Target, the periplasmic protein CpxP: MLRGAGMHKNILLFIAAALVSVNTVAADNNTLESWQQDAITHRIQESHYSMFDDVKLTEQQRQQMRDLMSLAGRDAPRINISEMERLHTLVTDKTFDEAAVREQTEKMAQEQVARQVEMARVRNQMYNLLTPEQQQILEQKHLQRVSDLKLQMADKISTSAQKPAVNE

Starting design, a 76-residue minibinder: SPDEEFLERLVDRIVEQNADDLRRARDTGNPALLGAVLEVAIARSVEFIGWASPDGNSEPAIKRLIRELIDVVAER

Predicted structure:
């Protein structure tokens, strides 16, 4: 059910990051401390853009990637306040209309899915700008990262099964 | 550098594209709505800027973006 890990995880992470930022902004008189900005930035970068970190790109490849992002992004970073206002209205009503809330949240989720599909298509275009050698480097790094995560999960399970006071 | 100039222009465009929506959300007088609108604008924009700088040197642009989006809603 939740075995399609990449898309669902990215959507949940995006929503969770959004909720954390709301609490911070409301508490700080509409300003963020530099530390809070750094934490949000690092968390989002770590989640979404490690794919090309270890690949040396030529200047031509860099320009081509910038061109793809310019074309893809002419309208991309835009919010839809009317959808958010509609959800707020439904949530603040004296009665909870579950059918209306489901319809509204499903509509907003489908818009986010479409955005993620578009971003994935752009990432695929960027990947195909790479030479086969560069692509092999990315695949090897991906396999290493998956292996490292599996080891980390296995270590956490083993450590959680042991009580700390036992290892004197 | 061309990467820095591109990211600077991208931040300017994103702030410009979202400014009116942020001001409208602020003008509702509803801090929960304003917070949600701001958070989505930041998250979508930071993700987009991260993609625009694939070698990972986007932190200054992201910091500036967050500061400028917040400054839009803090105007009096």
């Amino acid at each position: 059910m939740l075995r399609g890990a990449g898309m669902h995880k990215n959507i949940l992470l995006f929503i969770a990051a959004a909720l954390v930022s709301v609490n911070t902004v409301a508490a700080d008189n509409n300003t963020l401390e530099s530390w809070q900005q750094d934490a949000i930035t690092h968390r989002i970068q770590e989640s979404h853009y490690s794919m090309f970190d270890d690949v040396k790109l030529t200047e031509q490849q860099r320009q081509q990637m910038r061109d793809l992002m310019s074309l893809a992004g002419r309208d991309a970073p835009r919010i839809n306040i009317s959808e958010m206002e509609r959800l707020h209205t439904l949530v603040t009503d004296k009665t909870f209309d579950e059918a209306a809330v489901r319809e509204q949240t499903e509509k907003m989720a489908q818009e986010q899915v479409a955005r993620q599909v578009e971003m994935a298509r752009v990432r695929n275009q960027m990947y195909n700008l790479l030479t086969p050698e560069q692509q092999q480097i990315l695949e090897q790094k991906h396999l290493q990262r998956v292996s490292d995560l599996k080891l980390q999960m296995a270590d956490k399970i083993s450590t959680s099964a042991q009580k700390p006071a036992v290892n004197e | 550098s061309p990467d820095e100039e591109f990211l600077e222009r991208l931040v300017d465009r994103i702030v410009e594209q979202n400014a009116d929506d942020l001001r409208r959300a602020r003008d509702t007088g509803n801090p929960a709505l304003l917070g949600a609108v701001l958070e989505v604008a930041i998250a979508r924009s930071v993700e987009f800027i991260g993609w625009a700088s694939p070698d990972g040197n986007s932190e200054p642009a992201i910091k500036r973006l967050i500061r400028e989006l917040i400054d839009v809603v803090a105007e009096r």

The site was largely helical, with a loop running through target P77, R78 and I79. It combined nonpolar surface, including target M69, I81, M84 and M119, with the positive charges of target R62, R66, R115 and R123. The three-helix binder met it mainly through helices 1 and 2. All structures and outcomes here are computational predictions, untested by experiment. Below, residues belong to the binder unless assigned to the target.

The first variant combined L33K and I62T, and its predicted binding showed a large loss relative to the start. L33, in helix 2, had rested against target M84 and E85, and I62, in helix 3, against target T41 and Q45. The variant could not be placed reliably on the target. Lost nonpolar contact was a plausible cause, but neither substitution could be singled out.

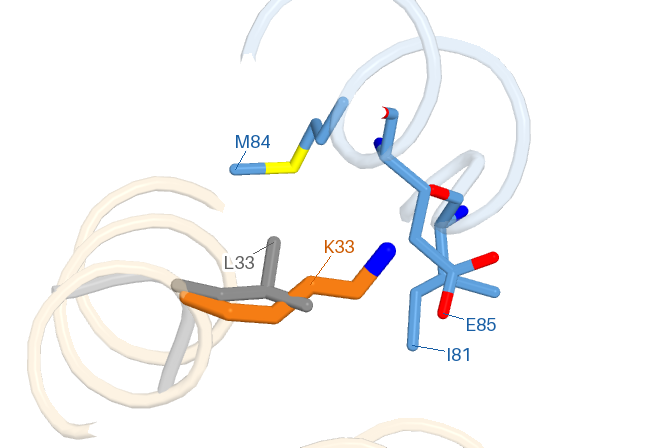
L33K laid onto the starting pose near target I81, M84 and E85, with the old side chain gray, the new one orange and target residues blue. Each close-up shows one of several predicted models, with close polar atoms joined by dashes; the text goes by what most predictions agree on, which may be fewer bonds.

When I70R was set against the running best, the predicted advantage went to the variant. In helix 3, isoleucine had only grazed target N30 and L32, whereas arginine lay against target E33, whose acidity may have suited it. The binder also shifted, and E47 gained a salt bridge to target R115, so the benefit may have been indirect. I70R was carried forward.

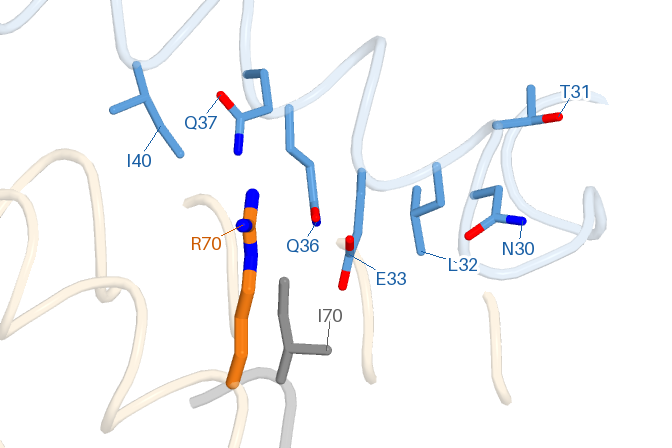
I70R near target N30, L32 and E33.

F48D was a loser for predicted binding. The helix 2 phenylalanine had fitted against target M69, A72, G73 and M119. Aspartate exchanged these contacts for a salt bridge to target R115, which apparently could not compensate for uncovering a nonpolar patch.

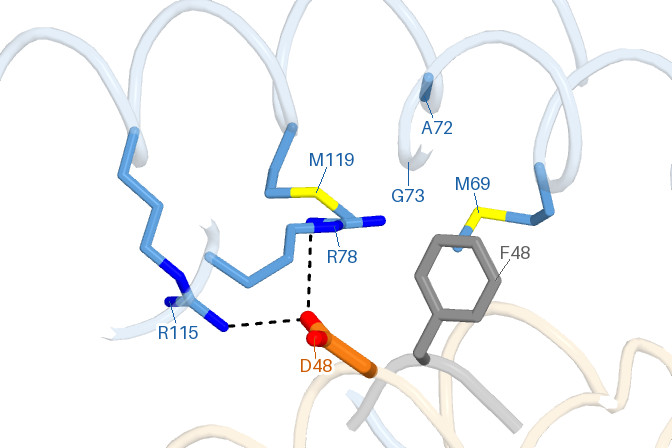
F48D among target M69, A72, G73, R115 and M119.

Modelled binding after F6E was far worse than that of the running best. F6, in helix 1, had covered target R66 and M69, while glutamate reached only the arginine. An aromatic ring can lie along both arginine and methionine, a role that a carboxylate probably filled poorly.

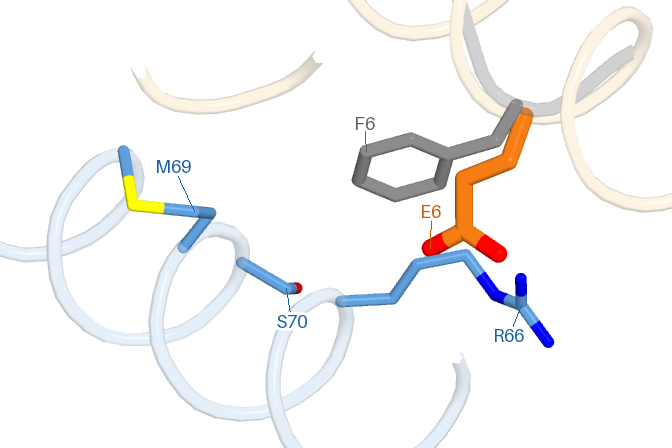
F6E beside target R66, M69 and S70.

F6L with I62V was a predicted setback. Leucine kept target R66 but traded target M69 for S70, while valine preserved the contact of position 62 with target I44. The binder shifted and lost the bridge from E47 to target R115. The result fitted a preference for a ring at position 6, without isolating it.

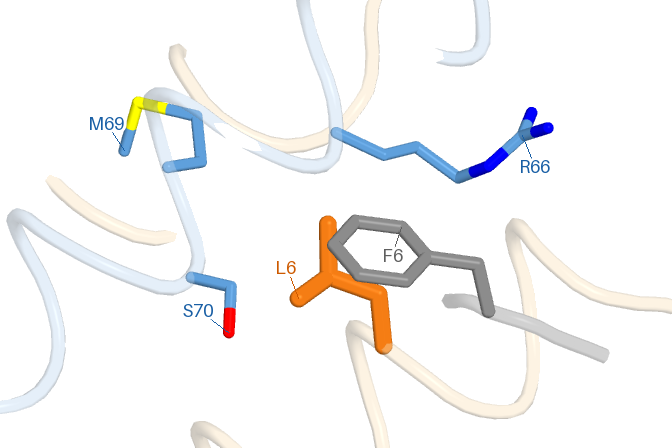
F6L beside target R66, M69 and S70.

For Q17Y with D55E, computed binding showed a loss relative to the running best. Position 17 in helix 1 stayed at the margin of the interface, and loop residue 55 kept its salt bridge to target R62 while lying more fully against it. These contacts did not explain the loss.

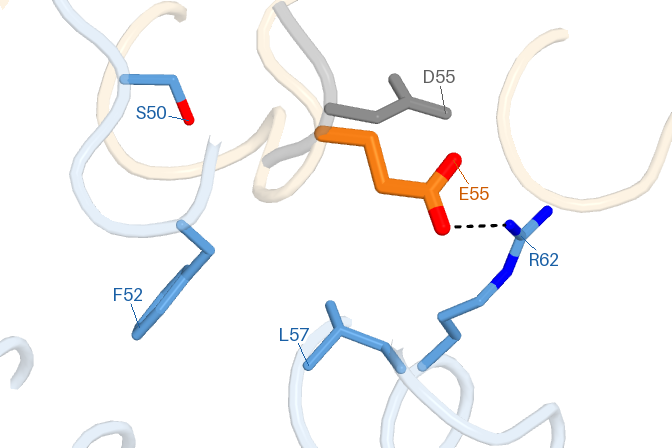
D55E near target F52, L57 and R62.

Comparing R24E plus G35P with the running best gave the variant the predicted advantage. R24, in helix 1, had been close to the like-charged target R78. Glutamate presumably relieved that repulsion, and it settled against target I81. Proline in helix 2 met target T24, and in the shifted pose D21 hydrogen-bonded to the backbone of target I79. Both substitutions were kept, their separate contributions unknown.

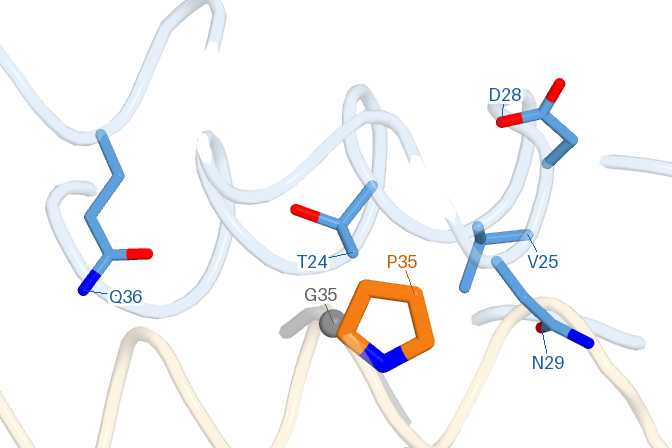
G35P near target T24 and V25.

N30Q counted as a loser for modelled binding. The loop asparagine had both hydrogen-bonded to target H88 and nestled against it, whereas glutamine kept only the bond. P35 and A36 also parted from target T24, suggesting that the longer amide disturbed the local fit.

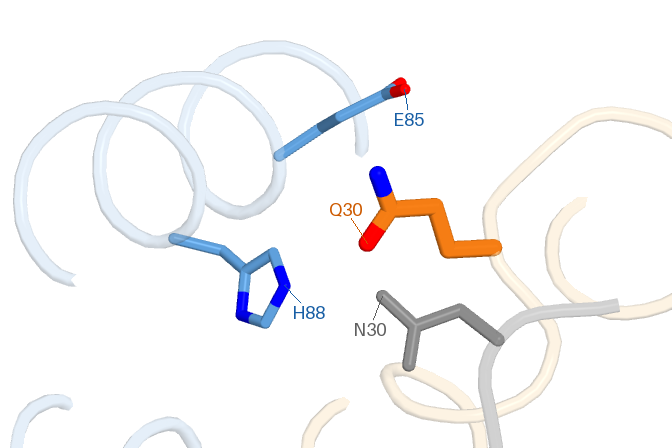
N30Q beside target E85 and H88.

After W51E, predicted binding was worse than that of the running best. Glutamate at this helix 2 position still touched target M69, M119 and R123, and added a salt bridge to the arginine. It probably covered this surface less well than the broad tryptophan ring. Helix 1 also lost contacts with target I79 and I81.

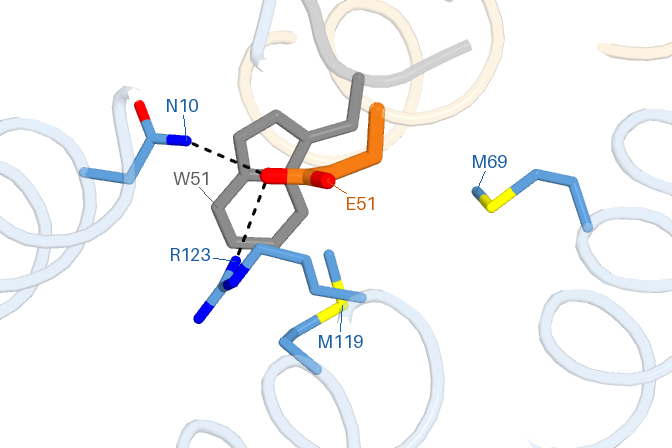
W51E among target M69, M119 and R123.

R13T was predicted to be a wash. It removed a helix 1 positive charge from the vicinity of target R74, but threonine made no lasting contact of its own. Removing a like-charge pairing was evidently not enough here, and R13 stayed.

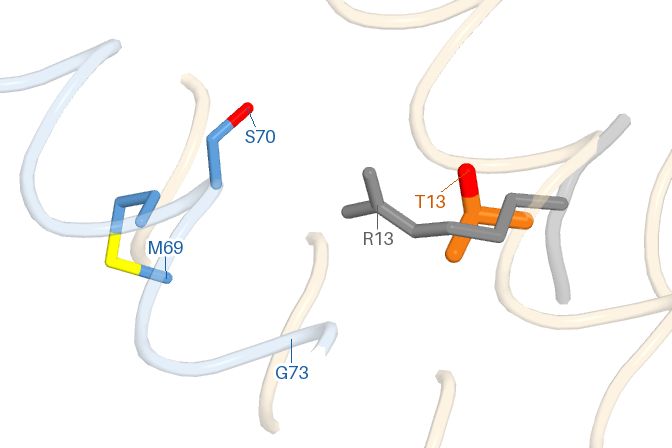
R13T near target M69, S70 and G73.

The variant with P54L and V73A showed a gain in predicted binding. The loop proline had touched target F52 and L57, with a backbone hydrogen bond to target S50. Leucine instead lay against target F52, R62 and M65, and nearby W51 gained target M51. Position 73 in helix 3 had no persistent target contact before or after, making the loop the likelier, though unproven, source of the gain. Both substitutions were carried forward.

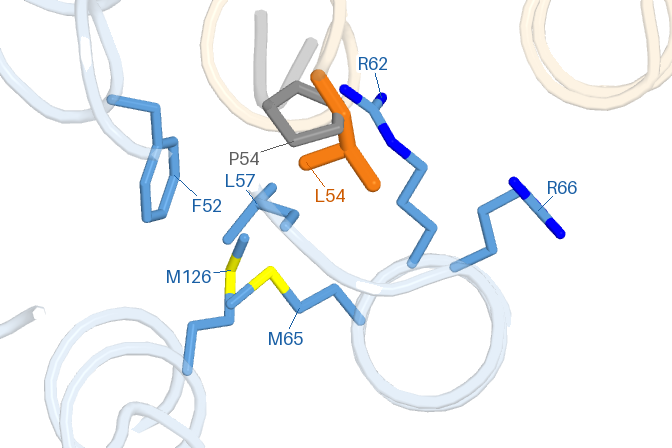
P54L among target F52, L57, R62 and M65.

P2D with D21Q against the running best was a computed tie, and neither was kept. Position 2 remained peripheral. Glutamine at 21 gave up a salt bridge to target R78 but still lay along that residue and hydrogen-bonded to the backbone of target I79, suggesting that the charge was dispensable.

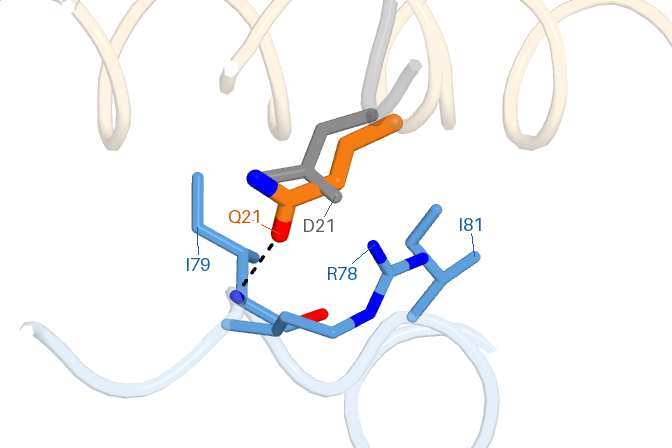
D21Q beside target R78, I79 and I81.

F48Q was a heavy loser for predicted binding. Of the patch formed by target M69, A72, G73 and M119, glutamine merely brushed the glycine. V37 and V40 also lost target I81 and M84, respectively, so the ring may have helped to seat much of helix 2.

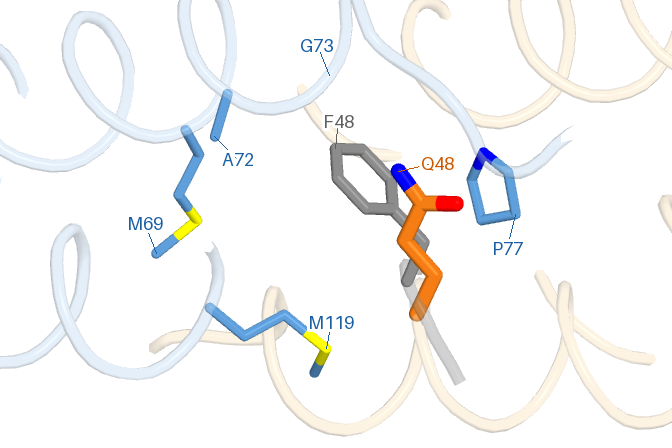
F48Q among target M69, A72, G73 and M119.

Modelled binding after E59D was on par with that of the running best. In helix 3, aspartate hydrogen-bonded to target Q45 where glutamate had made no stable contact, and D55 regained its bridge to target R62. Losses elsewhere, including the hydrogen bond from E47 to target Q116, may have offset these gains. E59 was retained.

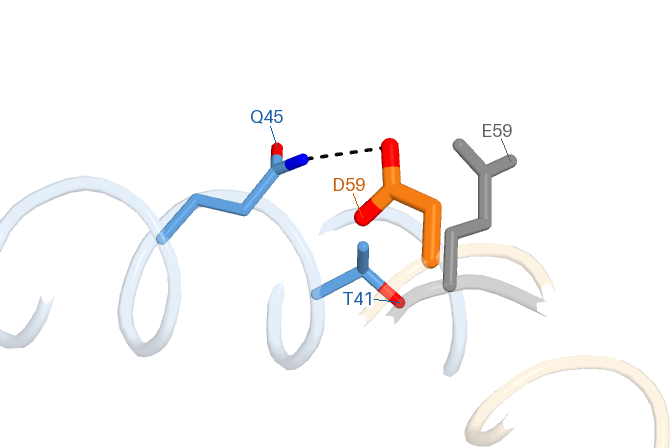
E59D near target T41 and Q45.

F6D with L54V was a large predicted setback. Aspartate formed a salt bridge to target R66 but lost target M69, while valine kept target R62 and M65 and exchanged target F52 for L57. Either could have contributed, although the result echoed that of the earlier acid at position 6.

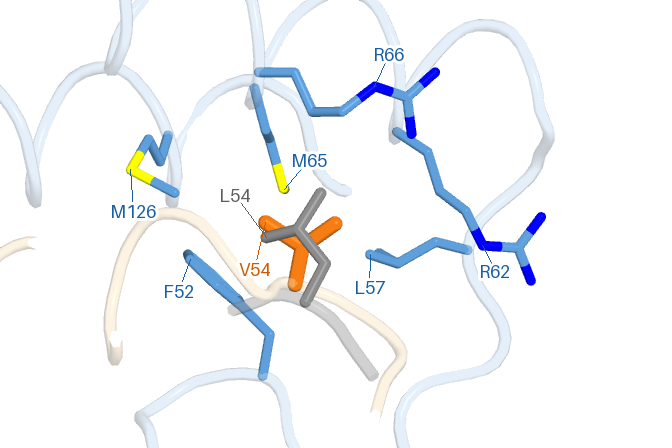
L54V among target F52, L57, R62 and M65.

For D3W with V40I, the result was a loss in computed binding. D3, near the start of helix 1, had formed salt bridges to target R62 and R66, whereas tryptophan only leaned on the latter. Position 40 touched target I79 and M84 with either side chain, so the missing bridges were the more evident explanation.

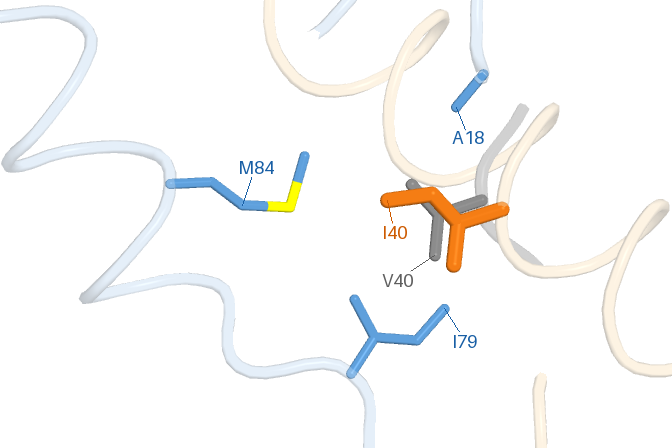
V40I near target A18, I79 and M84.

When Q17A with F48L was compared with the running best, the predicted advantage stayed with the running best. Alanine lost a hydrogen bond to the backbone of target G73. Leucine withdrew from target M69, A72 and G73 and scarcely reached target M119. Hydrophobicity alone seemed insufficient at position 48, though the paired substitution left this uncertain.

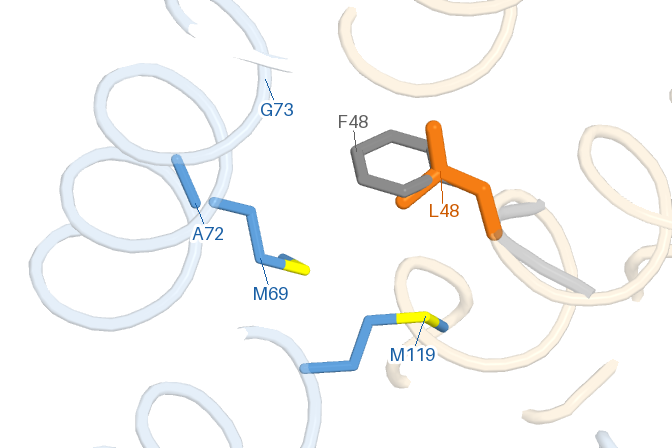
F48L among target M69, A72, G73 and M119.

R44E with L54Y was a loser by a wide predicted margin. Despite lying near the like-charged target R115, R44 in helix 2 had hydrogen-bonded to the backbone of target P77 and rested on target I79. Glutamate lost both interactions, while tyrosine spread onto target L57 and R66. The binder shifted, and D21 and E24 lost interactions with the target loop. Either the lost arginine or the bulkier ring could have displaced it.

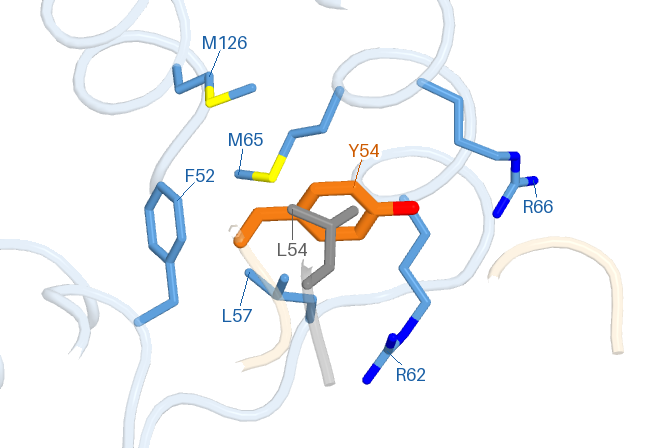
L54Y among target F52, L57, R62, M65 and R66.

The best design overall carried R24E, G35P, P54L, I70R and V73A. Its predicted binding was far better than that of the start, and its interface was modelled with confidence.

Final sequence: SPDEEFLERLVDRIVEQNADDLREARDTGNPALLPAVLEVAIARSVEFIGWASLDGNSEPAIKRLIRELRDVAAER

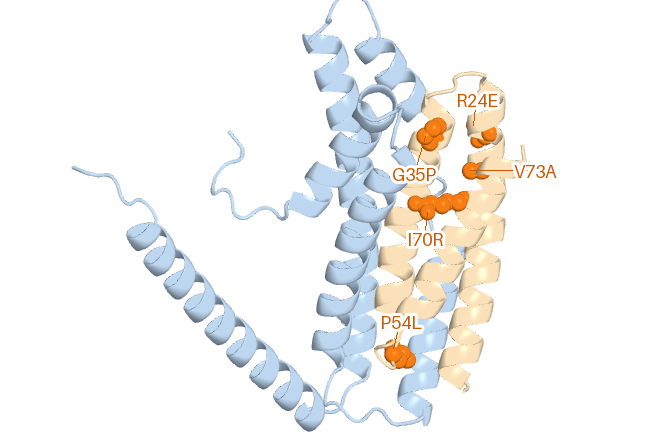
The final complex, with the target pale blue, the binder pale orange and side chains that differ from the start as orange spheres.

Taken together, the predictions favored aromatic side chains over the target's methionines: F6 at target R66 and M69, F48 across target M69, A72, G73 and M119, and W51 at target M51, M119 and R123. Aliphatic residues extended this surface, with L33, V37 and V40 along target I79, I81 and M84, and L54 beside target F52 and M65.

Around these, the favored design placed acids next to target arginines: D3 by target R62 and R66, E24 by target R78, and E47 by target R115. It also had the short amide of N30 at target H88, R70 in helix 3, and hydrogen bonds from positions 21 and 44 to the target loop's backbone. Positions 2, 13, 21 and 59 tolerated the substitutions tried. Above all, the predictions argued against replacing an interface aromatic with a smaller or polar side chain, even when the exchange created a salt bridge.